Interviewer: This site on coenzyme PQQ synthesis protein D (PqqD), from Sanguibacter keddieii, poses a mixed chemical problem: a nanobody must fit an exposed strand and a neighboring helical surface where greasy side chains lie among acidic ones.

The target sequence is: MKYILSDSVAMTRTDYGYVILDTRKSKYFQVNAVAGEMLKLLASGRCVSDVAQSVADTYDIPGTRVLRDLEALISEALGACIIEQVSE

The starting nanobody is: QVQLQESGGGLVQAGGSLRLSCAASGRTSDLNNVGWFRQAPGKEREFVAAVMLSSGSTYYADSVKGRFTISRDNAKNTVFLQMNSLKPEDTAVYYCAGSTSLLLNVEEEYFDYWGKGTQVTVSS

Modelled complex:
């Protein structure tokens, strides 16, 4: 499965993470740095397993925790219309 | 399931301070965000402040910036709201709210767990 950022969404790096602006809804979300990197890597076209491995290595986080958080993030981001699922 | 319990509310003179506590119990490893909301008589419940438990990052409503500070003690599963320079307009029932989402949004529909509330009354 692959994902892209919704056309109405912009991500901006902050000191402590990312702000995600939905310009269509005039709403924003805040995520920590790890979650923001997960979203960026997903939106670059990487598969879920590659994103999880990259994040686990970069931040020295156990792979089982990274995968759990990544799956939850995908579900939440889909529900908030931050990302969209695309066919491979 | 997560249970949230507020404490520290009460009566205080304008200009005074109070510190609210929110103790979390149950499946607290699932909590990612904790926030404070308040509801004054005759008004809709409104966002006050929130913290991401993983990073300590904070967010505040404009009406409380500079006066209120949210903080956390993850080891004790407790979040605090330090309220300084209190005004009569801060009078409300204050609710602790919890979210399992990795996305922090300040609208109340993004919070899954709620405490019973604690009354804060600021006299002039």
């Amino acid at each position: 499965m692959k994902y892209i950022l919704s056309d109405s969404v912009a991500m901006t790096r902050t000191d402590y993470g990312y702000v995600i602006l939905d310009t269509r809804k005039s709403k924003y979300f805040q995520v920590n740095a790890v979650a923001g990197e997960m979203l960026k890597l997903l939106a670059s076209g990487r598969c879920v397993s590659d994103v999880a491995q990259s994040v686990a290595d970069t931040y020295d986080i156990p792979g089982t925790r990274v995968l759990r958080d990544l799956e939850a993030l995908i579900s939440e981001a889909l529900g908030a219309c931050i990302i969209e699922q695309v066919s491979e | 399931q997560v249970q949230l319990q507020e404490s520290g509310g009460g009566l205080v003179q304008a200009g005074g301070s109070l510190r609210l506590s929110c103790a979390a119990s149950g499946r607290t490893s699932d909590l990612n965000n904790v926030g404070w909301f308040r509801q004054a008589p005759g008004k809709e419940r409104e966002f006050v402040a929130a913290v991401m438990l993983s990073s300590g990052s904070t967010y505040y409503a404009d009406s409380v910036k500079g006066r209120f500070t949210i903080s956390r003690d993850n080891a004790k599963n407790t979040v605090f709201l330090q309220m300084n320079s209190l005004k009569p307009e801060d009078t409300a029932v204050y609710y602790c709210a919890g979210s399992t989402s990795l996305l922090l949004n300040v609208e109340e529909e993004y919070f899954d767990y709620w405490g019973k509330g604690t009354q804060v009354t600021v006299s002039s």

Numbering runs sequentially along each chain, without an antibody scheme. What kind of evidence do we have?

Designer: Every structure and outcome here is computed, and none rests on a binding measurement. Each design is compared with the baseline, the best one so far.

Interviewer: What does Y59W do in the binder's CDR2?

Designer: It is predicted to bind more tightly and becomes the baseline. Tyr59 only grazes the target's Gln30, whereas the broader tryptophan ring rests against both Tyr28 and Gln30 on the strand, probably burying more surface.

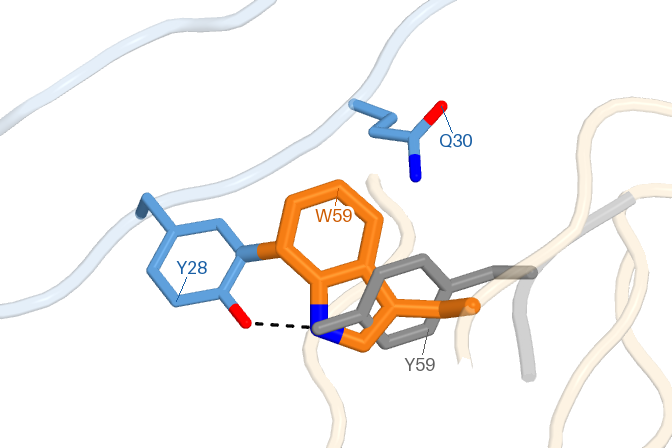
Y59W beside Tyr28 and Gln30, with the old side chain gray, the new one orange and target residues blue. Throughout, dashed lines are the polar contacts of just the one model drawn; only those that persist from model to model count as bonds in the text.

Interviewer: And S57G, in the same loop?

Designer: This is computed to be favorable, so it stays. Serine and glycine both just brush the target's Tyr16 and Gln30, and Trp59 loses its packing on Gln30. The contacts don't explain the gain, though glycine may let the loop turn more easily.

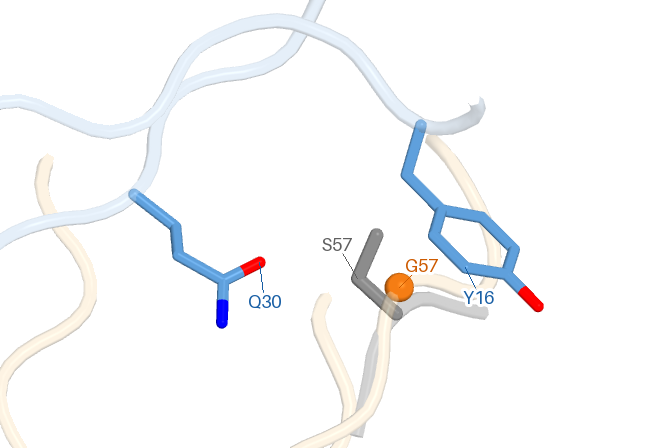
S57G near the target's Tyr16 and Gln30.

Interviewer: How about S54T in CDR2 with E107Y in CDR3?

Designer: The pair is predicted to bind much more weakly and is dropped. In the baseline, Ser54 hydrogen-bonds to the target's Asn32, and Glu107 forms a salt bridge with its Lys27. Tyrosine cannot supply that charge, but the variant has no reliable modelled arrangement, and either substitution could be responsible.

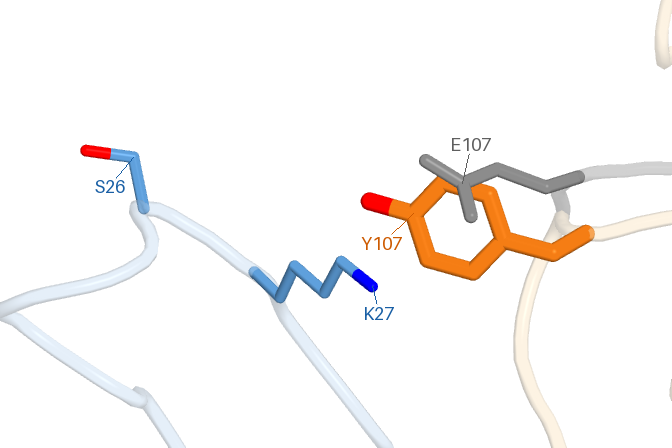
E107Y with the target's Ser26 and Lys27.

Interviewer: What follows from L102F in CDR3?

Designer: Predicted binding tightens, giving a new baseline. Leu102 lies against the target's helical Asp69, Ala72 and Leu73, with a backbone hydrogen bond to Glu76. Phenylalanine keeps all that and also packs against Glu76, while Trp59 regains Gln30. Fuller coverage of the helix plausibly helps.

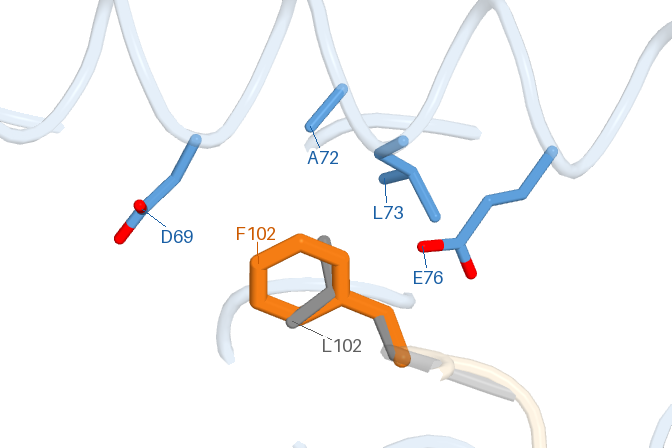
L102F against the target's Asp69, Ala72, Leu73 and Glu76.

Interviewer: Suppose S54H and W59F come together?

Designer: They are computed to be strongly unfavorable, and neither is kept. The design alters both the serine bonded to the target's Asn32 and the ring lying on Tyr28 and Gln30. Its placement is too uncertain to tell which matters.

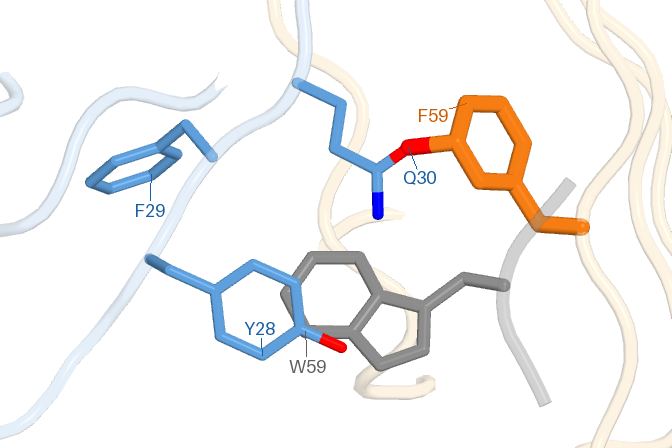
W59F beside the target's Tyr28, Phe29 and Gln30.

Interviewer: What about L103I in CDR3?

Designer: It is predicted to bind far more weakly, so leucine stays. Leu103 nestles among the target's Phe29, Glu76 and Ile82. Isoleucine adds Val31, Leu73 and Ala77, yet the binder's Tyr110 comes off Phe29. Branching next to the backbone may distort the loop; touching more residues need not mean fitting better.

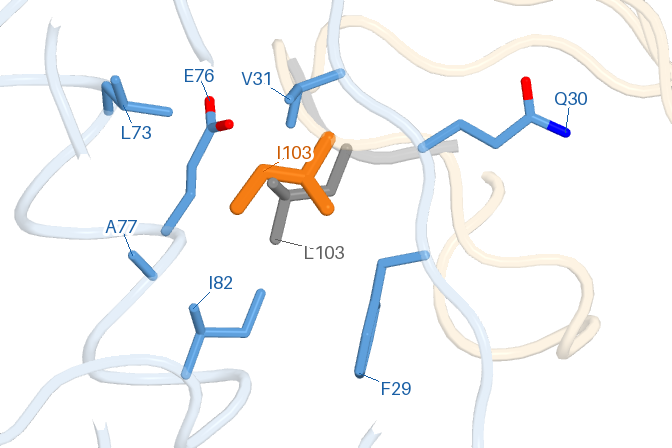
L103I among the target's Phe29, Val31, Leu73, Glu76, Ala77 and Ile82.

Interviewer: Back in CDR2, how does M52L fare?

Designer: The substitution is computed to be very unfavorable and is discarded. Met52 stretches across the target's Gln30, Val31 and Asn32, while leucine here meets only Val31 and Asn32. A flexible, unbranched chain may follow this surface better.

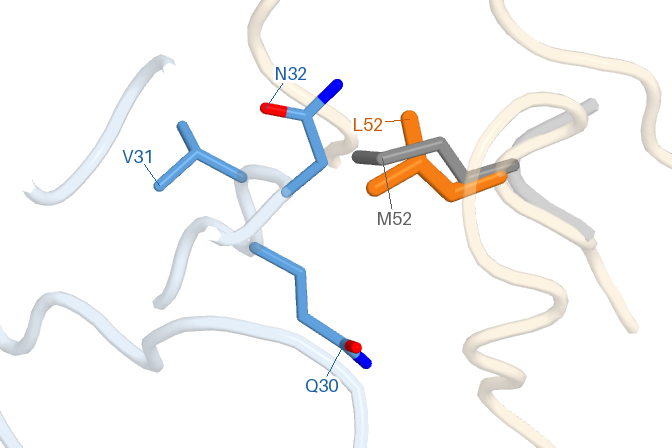
M52L along the target's Gln30, Val31 and Asn32.

Interviewer: And L104E in CDR3?

Designer: Much weaker binding is predicted, and the baseline stands. Leu104 packs against the target's Gln30, and their backbones share a hydrogen bond. Glutamate yields no trustworthy structure; burying a charge beside that bond could be costly.

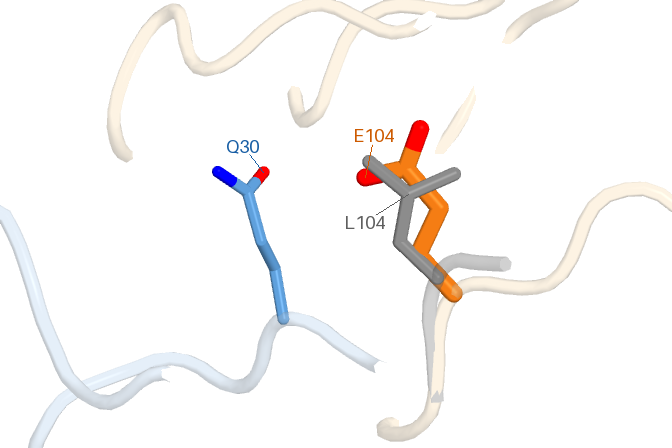
L104E next to the target's Gln30.

Interviewer: What happens next door with N105L?

Designer: It is computed to be highly unfavorable and is set aside. Asn105 hydrogen-bonds to the backbone of the target's Tyr28 and leans on Phe29. With leucine, the complex cannot be modelled with confidence. A bulky, nonpolar group may sit poorly against the strand's polar edge.

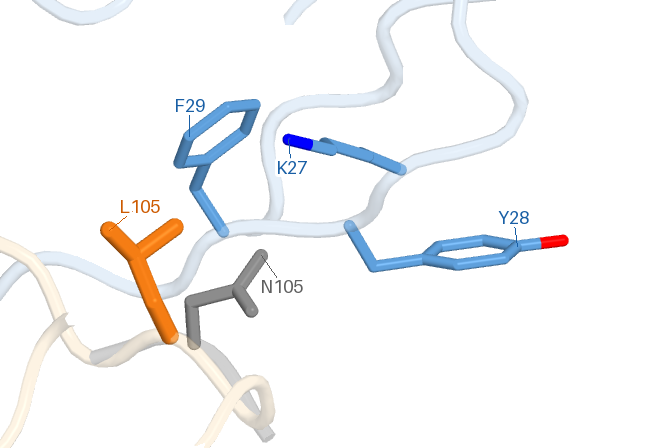
N105L near the target's Lys27, Tyr28 and Phe29.

Interviewer: What do F102K and V106T do in that loop?

Designer: Together they are predicted to bind more tightly, and both enter the baseline. Lys102 gives up phenylalanine's contact with the target's Ala72, keeps the other helix contacts and adds a salt bridge to Asp69. Position 106 has no lasting target contact either way, while the binder's Ser55 now meets Asn32. Charge pairing is an appealing explanation, but neither substitution is isolated.

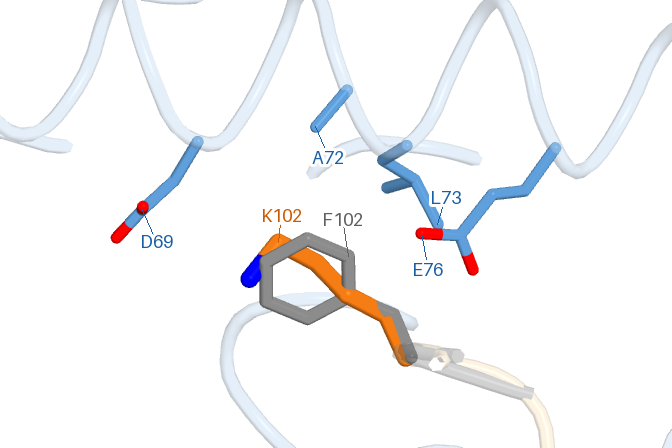
F102K with the target's Asp69, Ala72, Leu73 and Glu76.

Interviewer: What if W59Y restores the original residue?

Designer: Predicted binding is essentially unchanged, so tryptophan remains. In this baseline, Trp59 hydrogen-bonds to the target's Tyr28 and packs on Tyr28 and Gln30. Tyrosine retains only the Tyr28 packing, and the binder's Tyr110 leaves Phe29. Tryptophan's earlier advantage seems to depend on its surroundings.

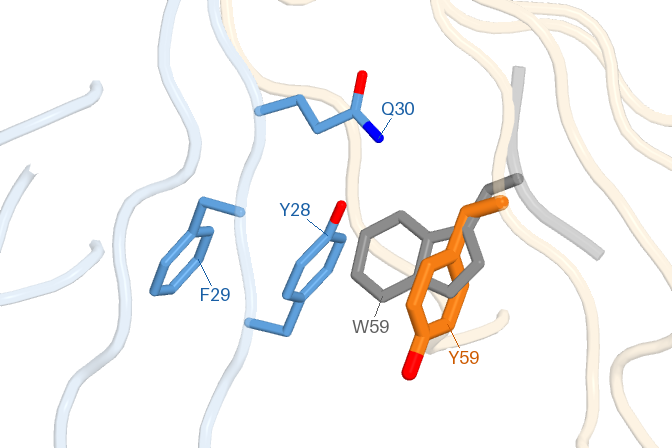
W59Y beside the target's Tyr28, Phe29 and Gln30.

Interviewer: And W59I?

Designer: That is computed to be favorable and is carried forward. Isoleucine also keeps just the packing on the target's Tyr28, losing the hydrogen bond and Gln30. The contacts don't account for the improvement, but a ring appears unnecessary here.

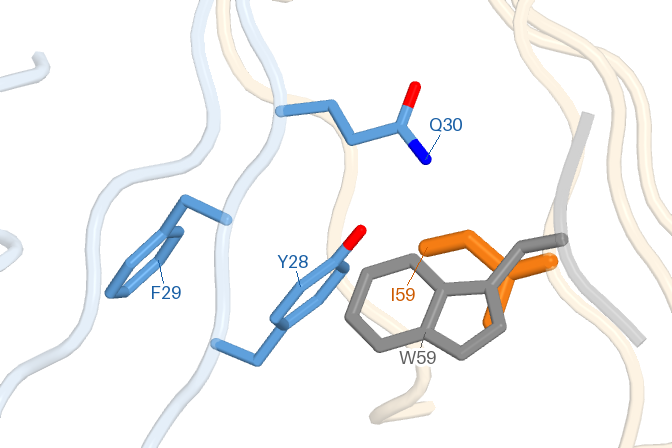
W59I beside the target's Tyr28, Phe29 and Gln30.

Interviewer: How does M52I compare?

Designer: It is predicted to bind much more weakly, so methionine stays. Met52 now lies on the target's Val31 and Asn32. Isoleucine trades Asn32 for Gln30, which Leu104 also packs against. Again, branching may be a poor match.

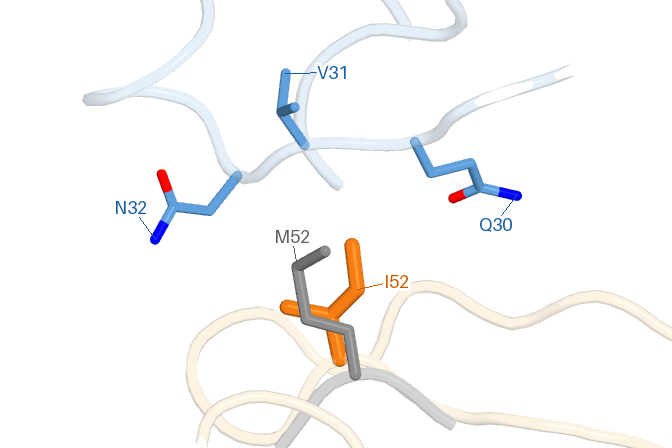
M52I along the target's Gln30, Val31 and Asn32.

Interviewer: What about M52L paired with S101N in CDR3?

Designer: This design is computed to be unfavorable and is not kept. Leu52 reaches the target's Gln30, Val31 and Asn32 this time, and Leu103 gains Val31. However, Ser101's hydrogen bond to the target's Glu76 becomes simple packing with asparagine. Either substitution could carry the cost.

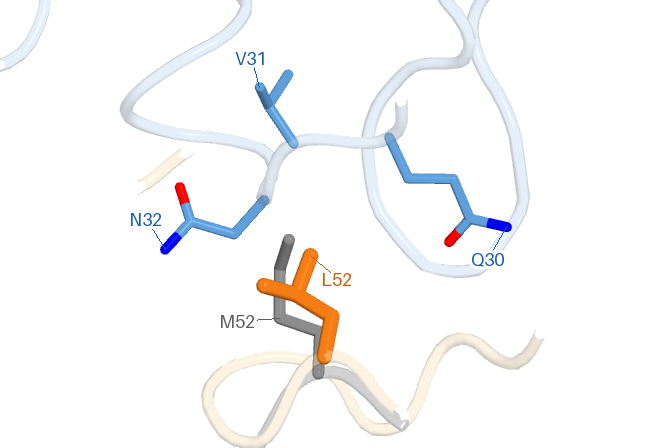
M52L with the target's Gln30, Val31 and Asn32.

Interviewer: And I59Y with L104M?

Designer: Far weaker binding is predicted, leaving the baseline intact. Position 59 shifts from the target's Tyr28 to Gln30. Met104 preserves the backbone bond to Gln30 and packs against it, while Leu103 adds a backbone hydrogen bond to Glu76. These contacts offer no clear reason for the loss.

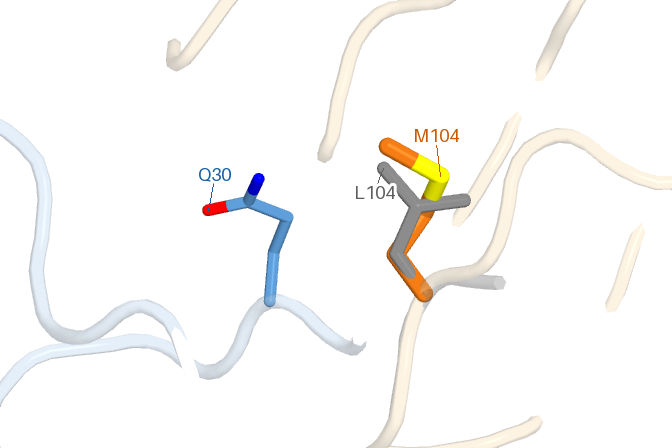
L104M next to the target's Gln30.

Interviewer: What comes of G56K in CDR2 with Y110D in CDR3?

Designer: They are predicted to bind more weakly, and both are dropped. Lys56 packs on the target's Tyr16, which glycine hardly reaches, but Asp110 abandons tyrosine's contact with Phe29. The Asn105 bond to Tyr28 and the Glu107 bridge to Lys27 also vanish. Removing the ring may unsettle CDR3, though the lysine could contribute.

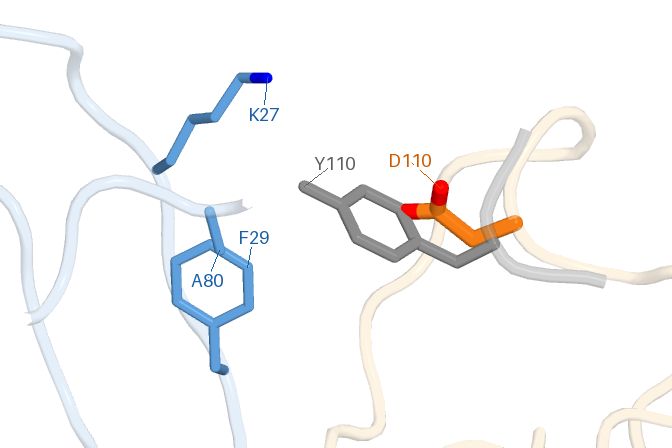
Y110D near the target's Lys27, Phe29 and Ala80.

Interviewer: How about I59Y with N105S?

Designer: The combination is computed to be favorable and becomes the baseline. Tyr59 rests on the target's Tyr28, as isoleucine does. Ser105 keeps the Phe29 contact without asparagine's hydrogen bond, and Tyr110 gains the target's Ala80. That bond looks dispensable, and a smaller residue may let CDR3 settle, but the credit cannot be divided.

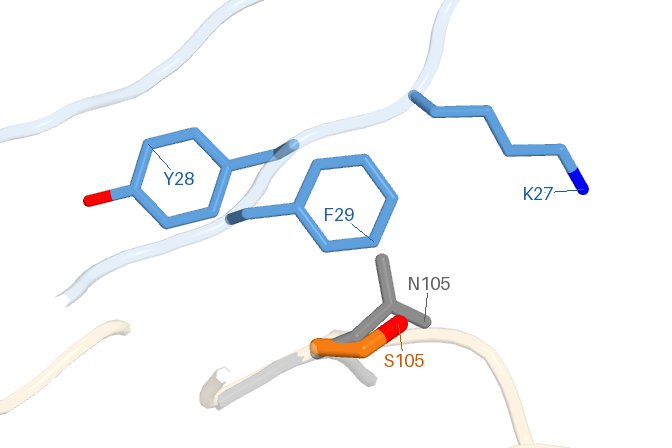
N105S near the target's Lys27, Tyr28 and Phe29.

Interviewer: What does L104I do?

Designer: It is predicted to bind much more weakly, so leucine is retained. Leu104 makes the backbone bond to the target's Gln30, whereas isoleucine leaves the binder's position unresolved. Its branching may disturb the local geometry.

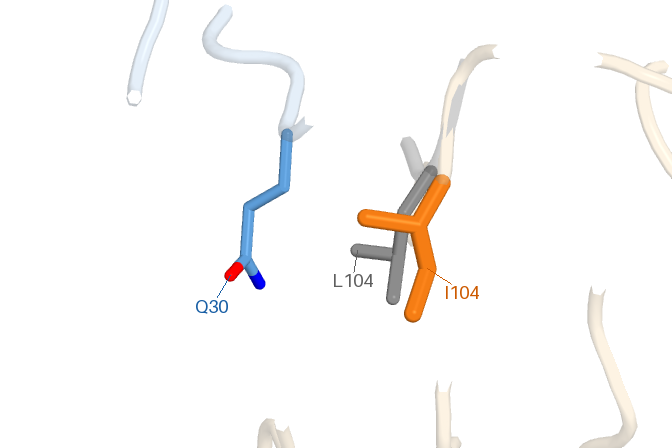
L104I next to the target's Gln30.

Interviewer: And L103F?

Designer: It is computed to be about neutral and is not adopted. Phenylalanine keeps leucine's contacts and adds the target's Ile20, Val31, Leu39, Leu73 and Ala77. Meanwhile, Lys102 gains Ala72 but loses its salt bridge to Asp69, which may offset the deeper packing.

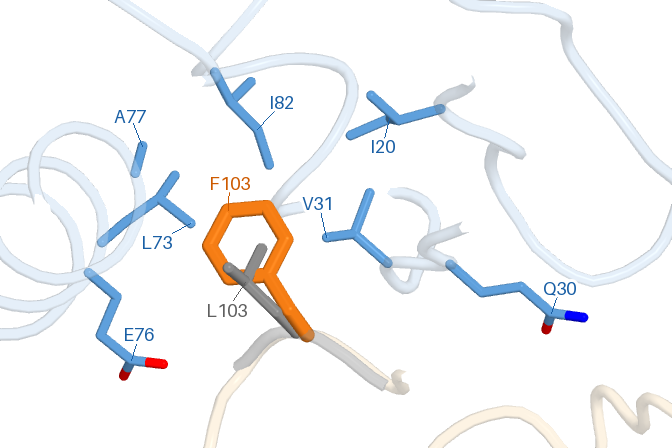
L103F among the target's Ile20, Val31, Leu73, Glu76, Ala77 and Ile82.

Interviewer: Which design is best overall?

Designer: The one reached through I59Y with N105S. It carries S57G, L102K, N105S and V106T, with Tyr59 restored. It is predicted to bind much more tightly than the start, with a confidently modelled interface.

Its sequence is: QVQLQESGGGLVQAGGSLRLSCAASGRTSDLNNVGWFRQAPGKEREFVAAVMLSSGGTYYADSVKGRFTISRDNAKNTVFLQMNSLKPEDTAVYYCAGSTSKLLSTEEEYFDYWGKGTQVTVSS

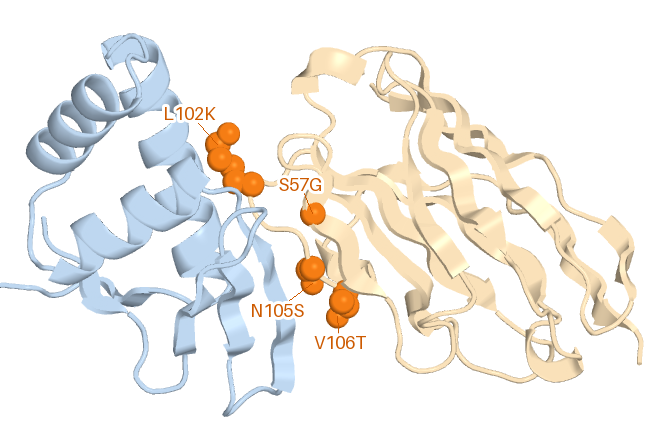
The final complex, with the target pale blue, the binder pale orange and side chains that differ from the start as orange spheres.

Interviewer: So what does this target want from a binder?

Designer: The predictions favor a CDR3 that spans helix and strand. Toward the helix, Ser101 offers a hydroxyl to the target's Glu76, and position 102 suits a large residue, either phenylalanine or a lysine that pairs with Asp69. Position 103 takes leucine or phenylalanine against Phe29 and Ile82. Along the strand, the favored arrangement has Leu104 backbone-bonded to Gln30, a small polar residue at 105, acidic Glu107 facing Lys27 and aromatic Tyr110 covering Phe29.

In CDR2, the predictions favor flexible Met52 across the target's Gln30 to Asn32, Ser54 bonded to Asn32, glycine at 57 and a side chain at 59 that packs on Tyr28. They argue against branched replacements at 52, isoleucine at 103 or 104, glutamate at 104 and leucine at 105. Replacing Ser54, Ser101, Glu107 or Tyr110 also looks risky, although that evidence comes only from paired substitutions.